# Designing a nanobody against Partition protein C

How does a binder cover a greasy patch that has charges in and around it? This site on bacterial Partition protein C combines helical proline, isoleucine, leucine and alanine side chains with a glutamate and nearby arginines. Burying hydrocarbon generally pays, while taking water away from a charge is costly unless a partner compensates.

Target sequence: MAMTEKRATVTVPIVRELASAGAIESVVVRMDEAGQGLIAVIRTAAGERIFSAARTGVRYFQSVDGAISALQVCGLSKFEVDANGWVPRTKRGKQTELDI

Starting nanobody (VHH): QVQLVESGGGLVQAGGSLRLSCAASGFLSDNYIMHWYRQAPGKEREWVAAILSEDDSTHYADSVKGRFTISRDNAKNTVYLQMNSLKPEDTAVYYCNVFNIDEGDTTTRYWGQGTQVTVSS

This is the structural model for those sequences.
């Protein structure tokens, strides 16, 4: 997909601030439409925004555990996972690697 | 540094209205969240409303939705809280708070001194 992206995003500091205020209505972790990895969709009264590690860039997670870790840093502990189209890391053949 | 100066508090009868102002002086980036909090005697400070400078989106605590409106004056670094249909349980000291995010994603937080709102029956 070599075209202009027009998806609204939200960064870690803002998500943490809104979460602490109780303004986050829901969070869904799901496969991105382009198949680049998992994204976190943050819903507030102002609509949905995609979790970003930088002001302009979507954060792609390569595991559900990684997504959970990042969301927990923001103070979020309740979210939905839509696993449609996702292949869990445990099926990638490196079971003996240390979990970091 | 940023100083926040709140004004507009006072005594008002239930059902009445007040407009609080929060004027920021000093350096703010173009990316911040302005909040109102309140604290009634003997209670925990509670969040009331927020406005994001980036897109002026607004957020409200359930207890004030439909009665309070947060807004921002783009030219003045001033944020307002219009409080309508006031109830005795809205009696509190109201605090302005800014959460500022600079270009390096460094965050800073500033508090105002608070303004008293008293709603009588």
């Amino acid at each position: 997909m070599a075209m202009t992206e027009k998806r609204a995003t939200v960064t870690v500091p803002i998500v943490r601030e809104l979460a602490s205020a109780g303004a986050i209505e829901s969070v869904v972790v799901r496969m991105d439409e382009a198949g680049q990895g998992l994204i976190a969709v943050i819903r507030t009264a102002a609509g949905e925004r995609i979790f970003s590690a930088a002001r302009t860039g979507v954060r792609y997670f390569q595991s559900v555990d990684g997504a959970i870790s990042a969301l927990q840093v923001c103070g979020l502990s309740k979210f939905e996972v839509d696993a449609n189209g996702w292949v869990p890391r445990t099926k990638r053949g490196k079971q003996t690697e240390l979990d970091i | 540094q940023v100083q926040l100066v709140e004004s507009g508090g006072g005594l008002v009868q239930a059902g009445g209205s007040l407009r609080l102002s929060c004027a920021a002086s000093g350096f703010l980036s173009d990316n911040y969240i302005m909040h109102w909090y309140r604290q009634a005697p003997g209670k925990e400070r509670e969040w009331v409303a927020a406005i994001l400078s980036e897109d002026d989106s607004t957020h409200y605590a359930d207890s004030v939705k439909g009665r309070f409106t947060i807004s921002r004056d783009n030219a003045k670094n001033t944020v307002y809280l219009q409080m309508n249909s006031l109830k005795p349980e809205d009696t509190a000291v109201y605090y302005c708070n800014v959460f500022n995010i600079d270009e390096g994603d460094t965050t800073t937080r500033y508090w105002g001194q608070g303004t008293q709102v008293t709603v009588s029956s």

All structures and effects described here come from computation, not from experiment. Numbering is sequential along each chain and follows no antibody scheme.

At the start, the binder's H35 and R109 engage the target's E17, while its D55 and D30 pair with the target's R49 and R55, respectively. Each candidate edits the binder and is compared with the reference, the best design so far.

## D55->L

The binder's D55, in CDR2, forms a salt bridge with the target's R49. Taken on its own, D55->L appears to strongly disfavor predicted binding. No reliable bound arrangement emerges. Leucine has roughly the shape of aspartate but no charge, so the lost ion pair is the likely cause. The starting design remains the reference.

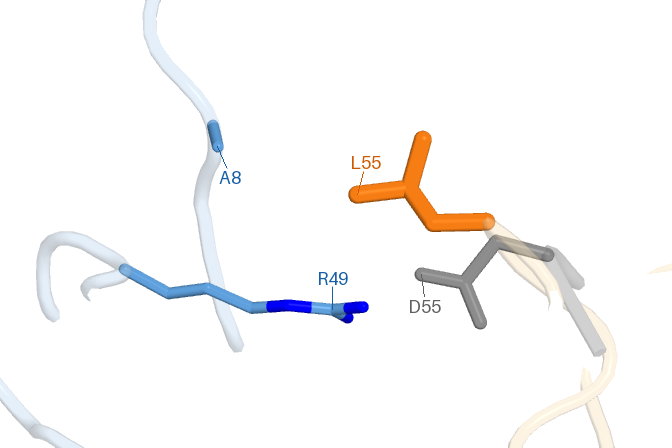
D55->L near the target's A8 and R49, with the old side chain gray, the new one orange and target residues blue. These views use one predicted model apiece and draw its polar contacts as dashes; the text follows the consensus of the predictions, so the two can differ.

## S57->P/F99->D

The binder's S57 (CDR2) grazes the target's A46, and its F99 (CDR3) rests against the target's P13 and E17. The likely effect of these edits is that predicted binding gets much weaker. The binder cannot be placed with confidence. Aspartate may repel the target's E17, or proline may distort CDR2, and neither edit is kept.

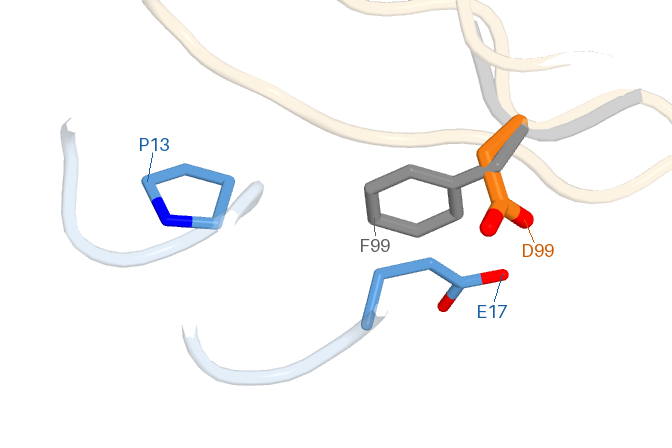
F99->D beside the target's P13 and E17, with the candidate laid onto the earlier pose.

## S57->W

Here the binder's S57, with its marginal contact to the target's A46, becomes tryptophan. Against the target, S57->W is predicted to make for a better binder. W57 lies against the target's L18, T44, A46 and R49 and hydrogen-bonds to the backbone of A46, although the binder's T107 leaves the target's P13. The indole probably fills space that serine cannot reach, offering both a broad face and an NH donor. This candidate becomes the reference.

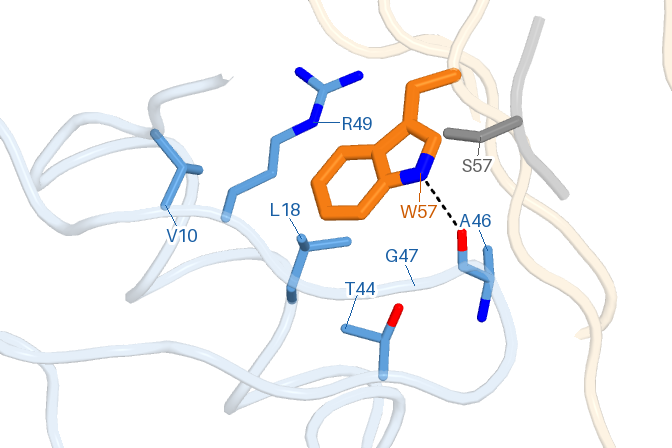
S57->W among the target's V10, L18, T44, A46, G47 and R49.

## E103->R/R109->E

These edits reverse charges in CDR3, where E103 has no lasting contact and R109 forms a salt bridge with the target's E17. Their effect on modelled binding is severely detrimental. No dependable complex is found, plausibly because glutamate at binder position 109 would face another acid, though R103 may contribute. Both are discarded.

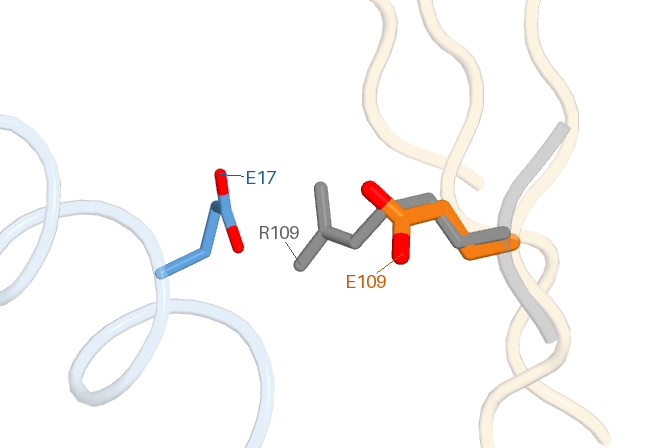
R109->E beside the target's E17.

## N31->V

In the reference, N31 of CDR1 only brushes the target's I14. Assuming the binder acquires N31->V, the complex is expected to be less stable. Valine touches the same residue just as lightly, so the contacts do not explain the loss. Asparagine stays.

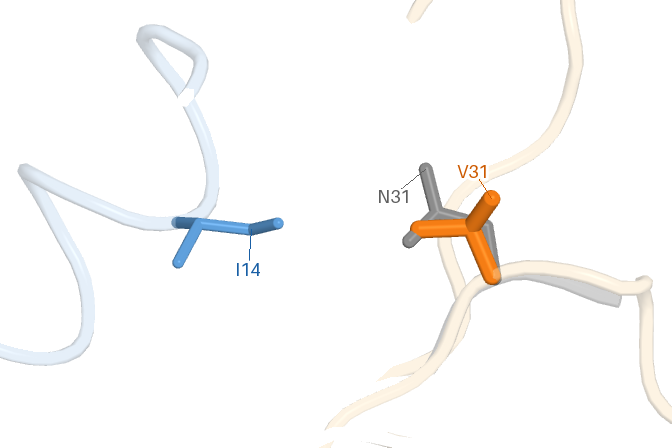
N31->V beside the target's I14.

## W57->D/I101->W

The binder's W57 spans the target's L18, T44, A46 and R49, while its I101 (CDR3) covers the target's P13 and I14. Taken as a pair, these edits appear to disfavor predicted binding.

The binder shifts, with D57 meeting the target's A45 and W101 retaining the target's I14. The target's R49 changes partner from the binder's D55 to its E54, and the binder's I33 slides from the target's I14 to L18. Removing bulk in one loop and adding it in another may force a poorer fit. The reference is unchanged.

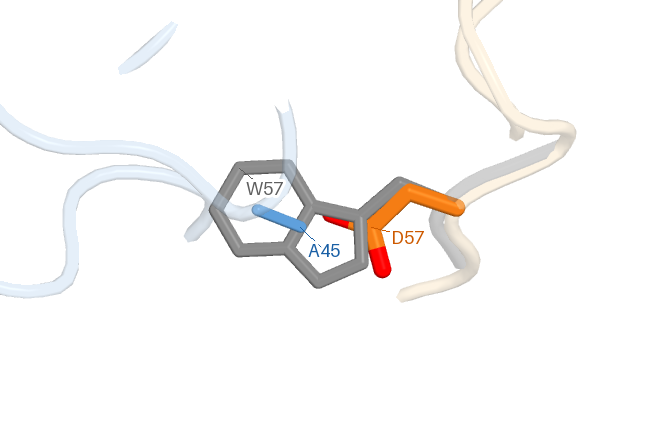
W57->D near the target's A45, with the old binder laid onto the new pose.

## W57->S/T108->D

This candidate replaces W57, which bonds to the backbone of the target's A46, and T108, a CDR3 residue with no regular partner. The likely effect is that computed binding gets much weaker. S57 merely skims the target's A46 and R49, and D108 stays unengaged. Losing the indole is a natural explanation, but the added charge may also cost something. Neither edit is retained.

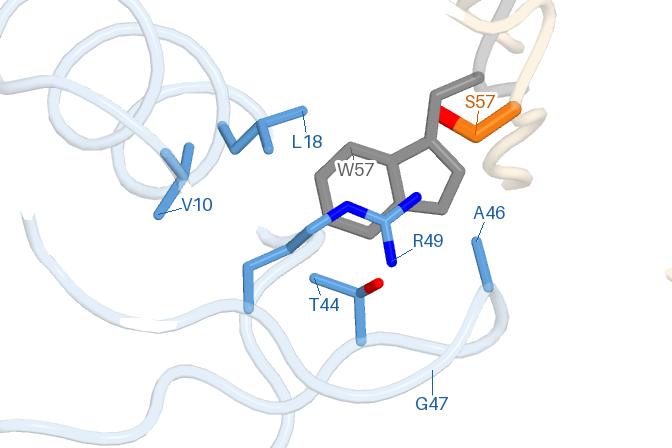
W57->S among the target's V10, L18, T44, A46, G47 and R49.

## T58->E/D105->W

The binder's T58 (CDR2) lightly touches the target's A46, and its D105 (CDR3) has no persistent contact. Against the target, these edits make for a worse binder in the prediction. E58 keeps the light touch, while W105 gains the target's T11, P13 and R55. Those contacts do not account for the decline, and they show that added contact need not improve a design. The reference stands.

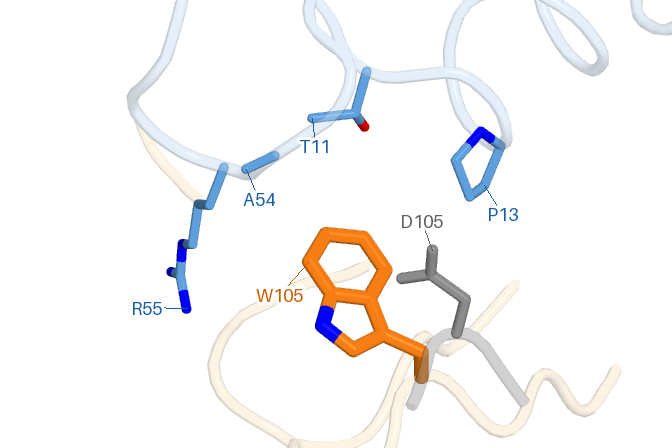
D105->W near the target's T11, P13, A54 and R55.

## W57->S/N100->L

The binder's W57, seated between the target's L18 and R49, again becomes serine, now alongside an edit at N100, which has no steady contact from CDR3. The effect on predicted binding is detrimental. S57 hardly reaches the target's A46 and R49, and L100 finds no partner. Both serine reversions lose ground, which points to the indole, while their unequal losses suggest that the companion edits matter too. This pair is dropped.

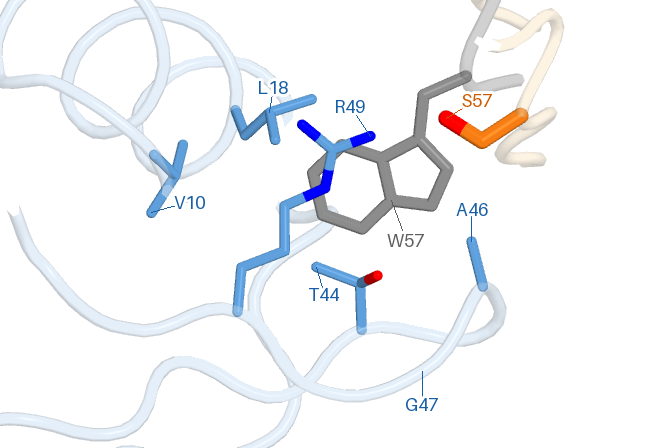
W57->S with the target's V10, L18, T44, A46, G47 and R49.

## L52->F

The binder's L52, in CDR2, sits against the target's I14. Assuming the binder acquires L52->F, the modelled complex will be far less stable. It has no trustworthy geometry from which to read contacts, but a rigid phenyl ring may simply be too large for this space. Leucine remains in the reference.

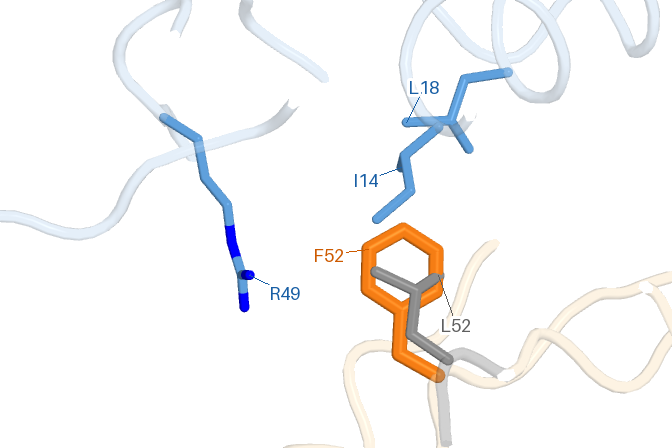
L52->F near the target's I14, L18 and R49.

## W57->Y

Another aromatic residue replaces the tryptophan that contacts the target's L18, T44, A46 and R49. Taken on its own, W57->Y appears to sharply disfavor computed binding. The binder's placement becomes uncertain. Tyrosine has a smaller ring and carries its donor elsewhere, so it probably cannot reproduce both the packing and the backbone hydrogen bond. Tryptophan stays.

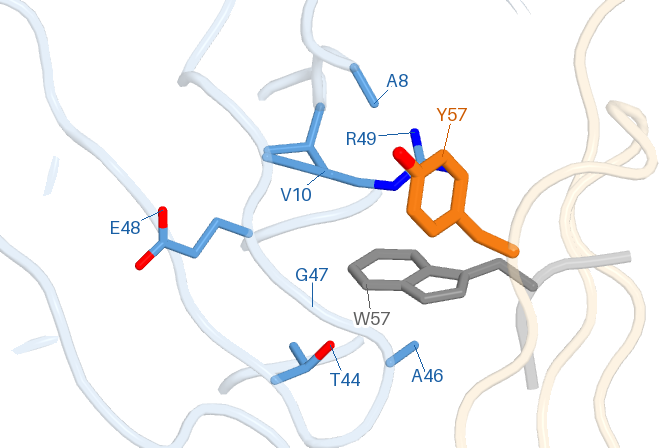
W57->Y among the target's A8, V10, T44, A46, G47, E48 and R49.

## H35->K/F99->H

The binder's H35 (CDR1) leans on and hydrogen-bonds to the target's E17, and its F99 touches the target's P13 and E17. The likely effect of these edits is that modelled binding gets far weaker. No convincing complex results. Lysine could pair with glutamate in principle, but it may fit poorly where the compact histidine sits, and H99 may share the blame. Both edits are set aside.

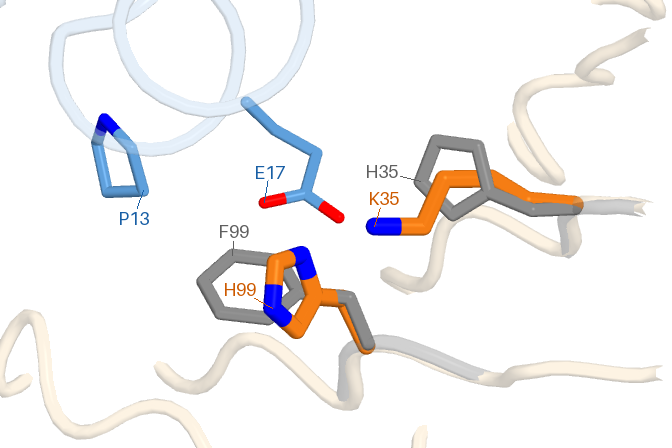
H35->K/F99->H beside the target's P13 and E17, with the candidate laid onto the earlier pose.

## D55->N/H59->T

In CDR2, D55 pairs with the target's R49, and H59 lies across the target's L18, A23 and T44. The effect of these edits on predicted binding is strongly detrimental. The bound arrangement is left unresolved. One edit removes a charge and the other shortens a packing side chain, so either could be responsible. Neither is carried forward.

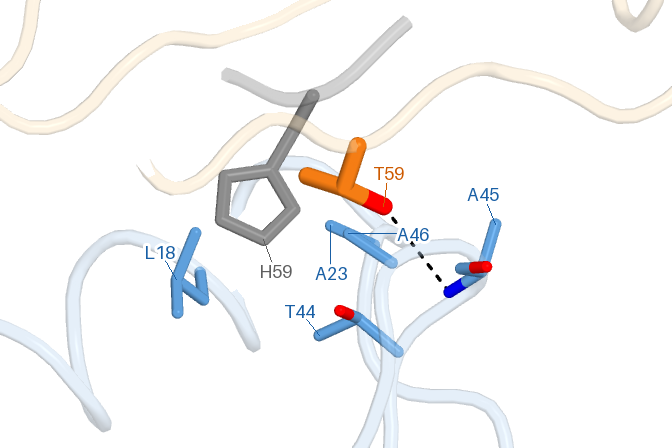
H59->T near the target's L18, A23, T44, A45 and A46.

## N31->D/D55->A

The binder's N31 grazes the target's I14, and its D55 supplies the acid for the target's R49. Assuming the binder acquires both edits, the complex is expected to be much less stable. No clear binding mode appears. Net charge is conserved, which suggests that the location of the acid matters, although D31 could do harm of its own. The reference holds.

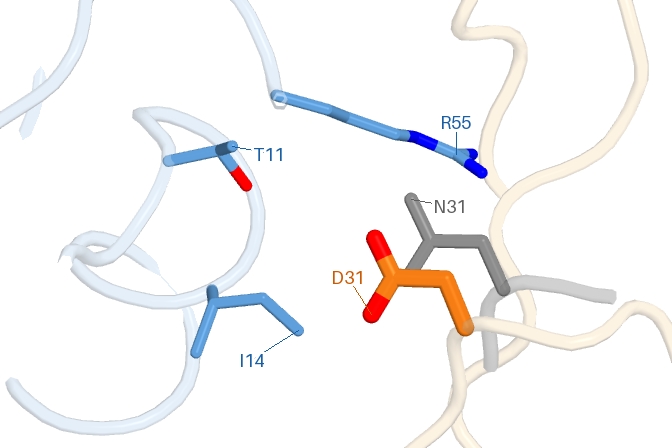
N31->D near the target's T11, I14 and R55.

## E103->D

The binder's E103 has no consistent contact in the reference, and this edit shortens it by a methylene group. Against the target, E103->D is predicted to make for an essentially unchanged binder. Aspartate likewise lacks a steady partner and keeps the charge, which probably explains the indifference. The reference keeps glutamate.

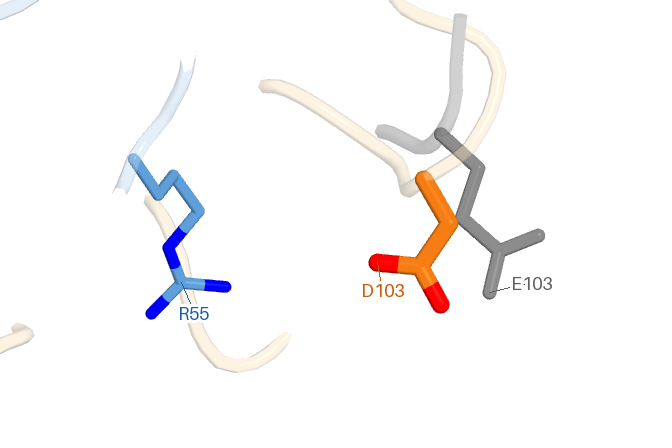
E103->D near the target's R55.

## D55->N

The binder's D55, the salt-bridge partner of the target's R49, becomes its amide with no accompanying edit. Taken on its own, D55->N appears to greatly disfavor predicted binding, and it is not adopted.

N55 scarcely touches that arginine. The binder's W57 gains the target's V10, and its H59 gains a hydrogen bond to the target's T44, but these do not compensate. Because asparagine preserves size and polarity, this is the clearest sign that the position needs negative charge.

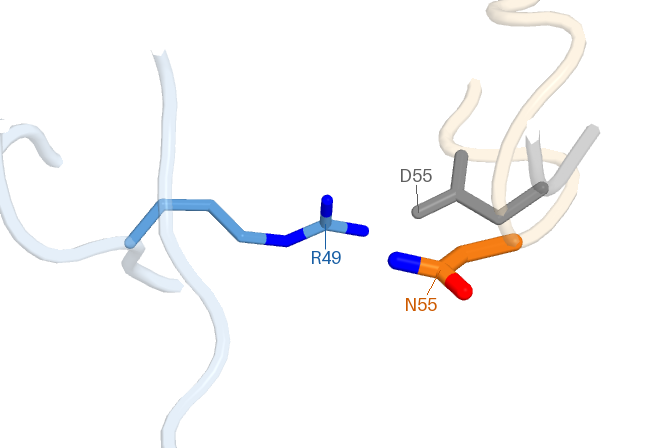
D55->N beside the target's R49.

## F99->K/D102->H

In CDR3, F99 rests on the target's P13 and E17, while D102 makes no lasting contact. The likely effect of these edits is that predicted binding gets stronger.

K99 runs along the target's E17 and forms a salt bridge with it, and H102 remains unengaged. The binder gives up some packing, from I33 to the target's I14 and from H35 to the target's E17. The new ion pair plausibly helps, consistent with the poor showing of candidates bearing aspartate or mostly neutral histidine here, but D102->H may also contribute. Both edits enter the reference.

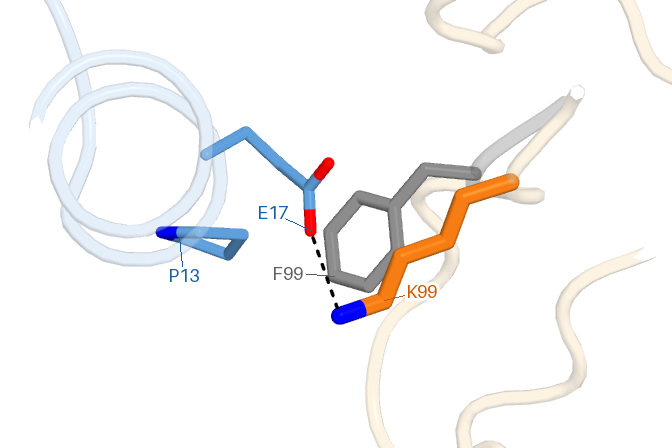
F99->K beside the target's P13 and E17.

## E54->D

The binder's E54, in CDR2, has no regular contact with the target. Against the target, E54->D makes for a worse binder in the model. D54 has no partner either, while the binder's I33 regains the target's I14 and its D105 meets the target's P13. These contacts leave the loss unexplained. Glutamate is retained.

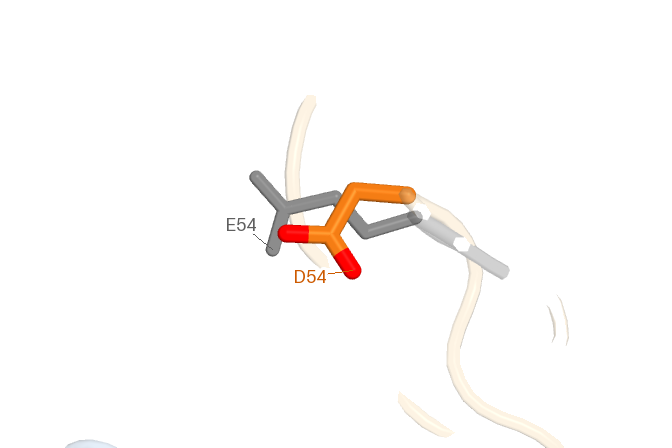
E54->D, with no target residue close enough to be drawn.

## L52->I/T58->S

In CDR2, L52 contacts the target's I14, and T58 brushes the target's A46. The effect of these edits on computed binding is favorable. Both new residues keep those contacts, and the binder's W57 now also reaches the target's V10. Subtle reshaping around the tryptophan may let it settle better, though neither edit can be credited alone. Both are carried forward.

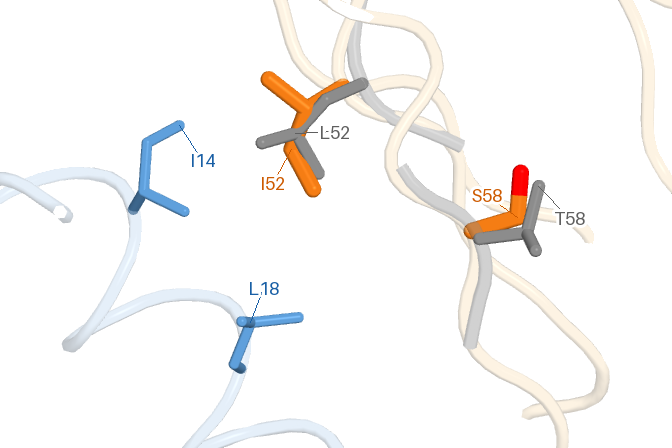
L52->I/T58->S near the target's I14 and L18.

## L52->I/S57->W/T58->S/F99->K/D102->H

The best design overall combines these edits. It is predicted to bind far better than the start, with a confidently modelled interface.

Final sequence: QVQLVESGGGLVQAGGSLRLSCAASGFLSDNYIMHWYRQAPGKEREWVAAIISEDDWSHYADSVKGRFTISRDNAKNTVYLQMNSLKPEDTAVYYCNVKNIHEGDTTTRYWGQGTQVTVSS

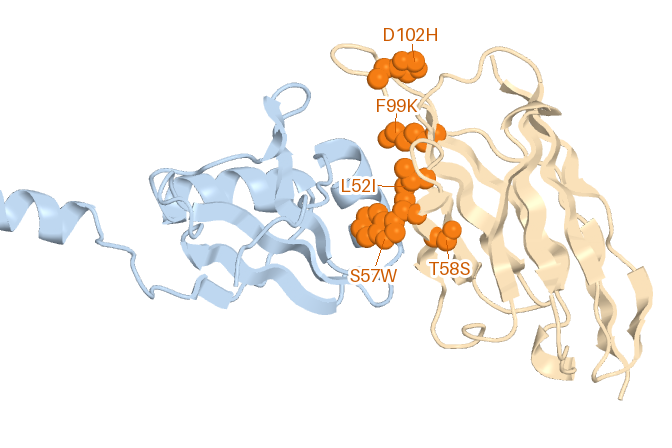
The whole final complex, with the target pale blue, the binder pale orange and side chains that differ from the start as orange spheres.

## What this target wants from a binder

In CDR2, the predictions favor aspartate at 55 to pair with the target's R49, and tryptophan at 57 to cover the target's V10, L18, T44, A46 and R49 while bonding to the backbone of A46. An aliphatic residue at binder position 52 suits the target's I14, with isoleucine doing best in combination with serine at 58. The binder's H59 and framework W47 extend the packing over the target's L18, A21, A23 and T44.

Around the target's E17, the predictions favor donors and positive charge from the binder: H35, R109 and K99, the last tested only together with H102. The binder's I33 also lies against this glutamate, and its I101 covers the target's P13 and I14. Its E103 pairs with the target's R55 in the final model, although that contact is not steady earlier.

The predictions argue against neutralizing the binder's D55, replacing its W57 even with tyrosine, or putting phenylalanine at 52. Paired edits also caution against placing acids opposite the target's E17. Peripheral positions deserve care as well, since N31->V and E54->D both weaken predicted binding from sites with little or no direct contact.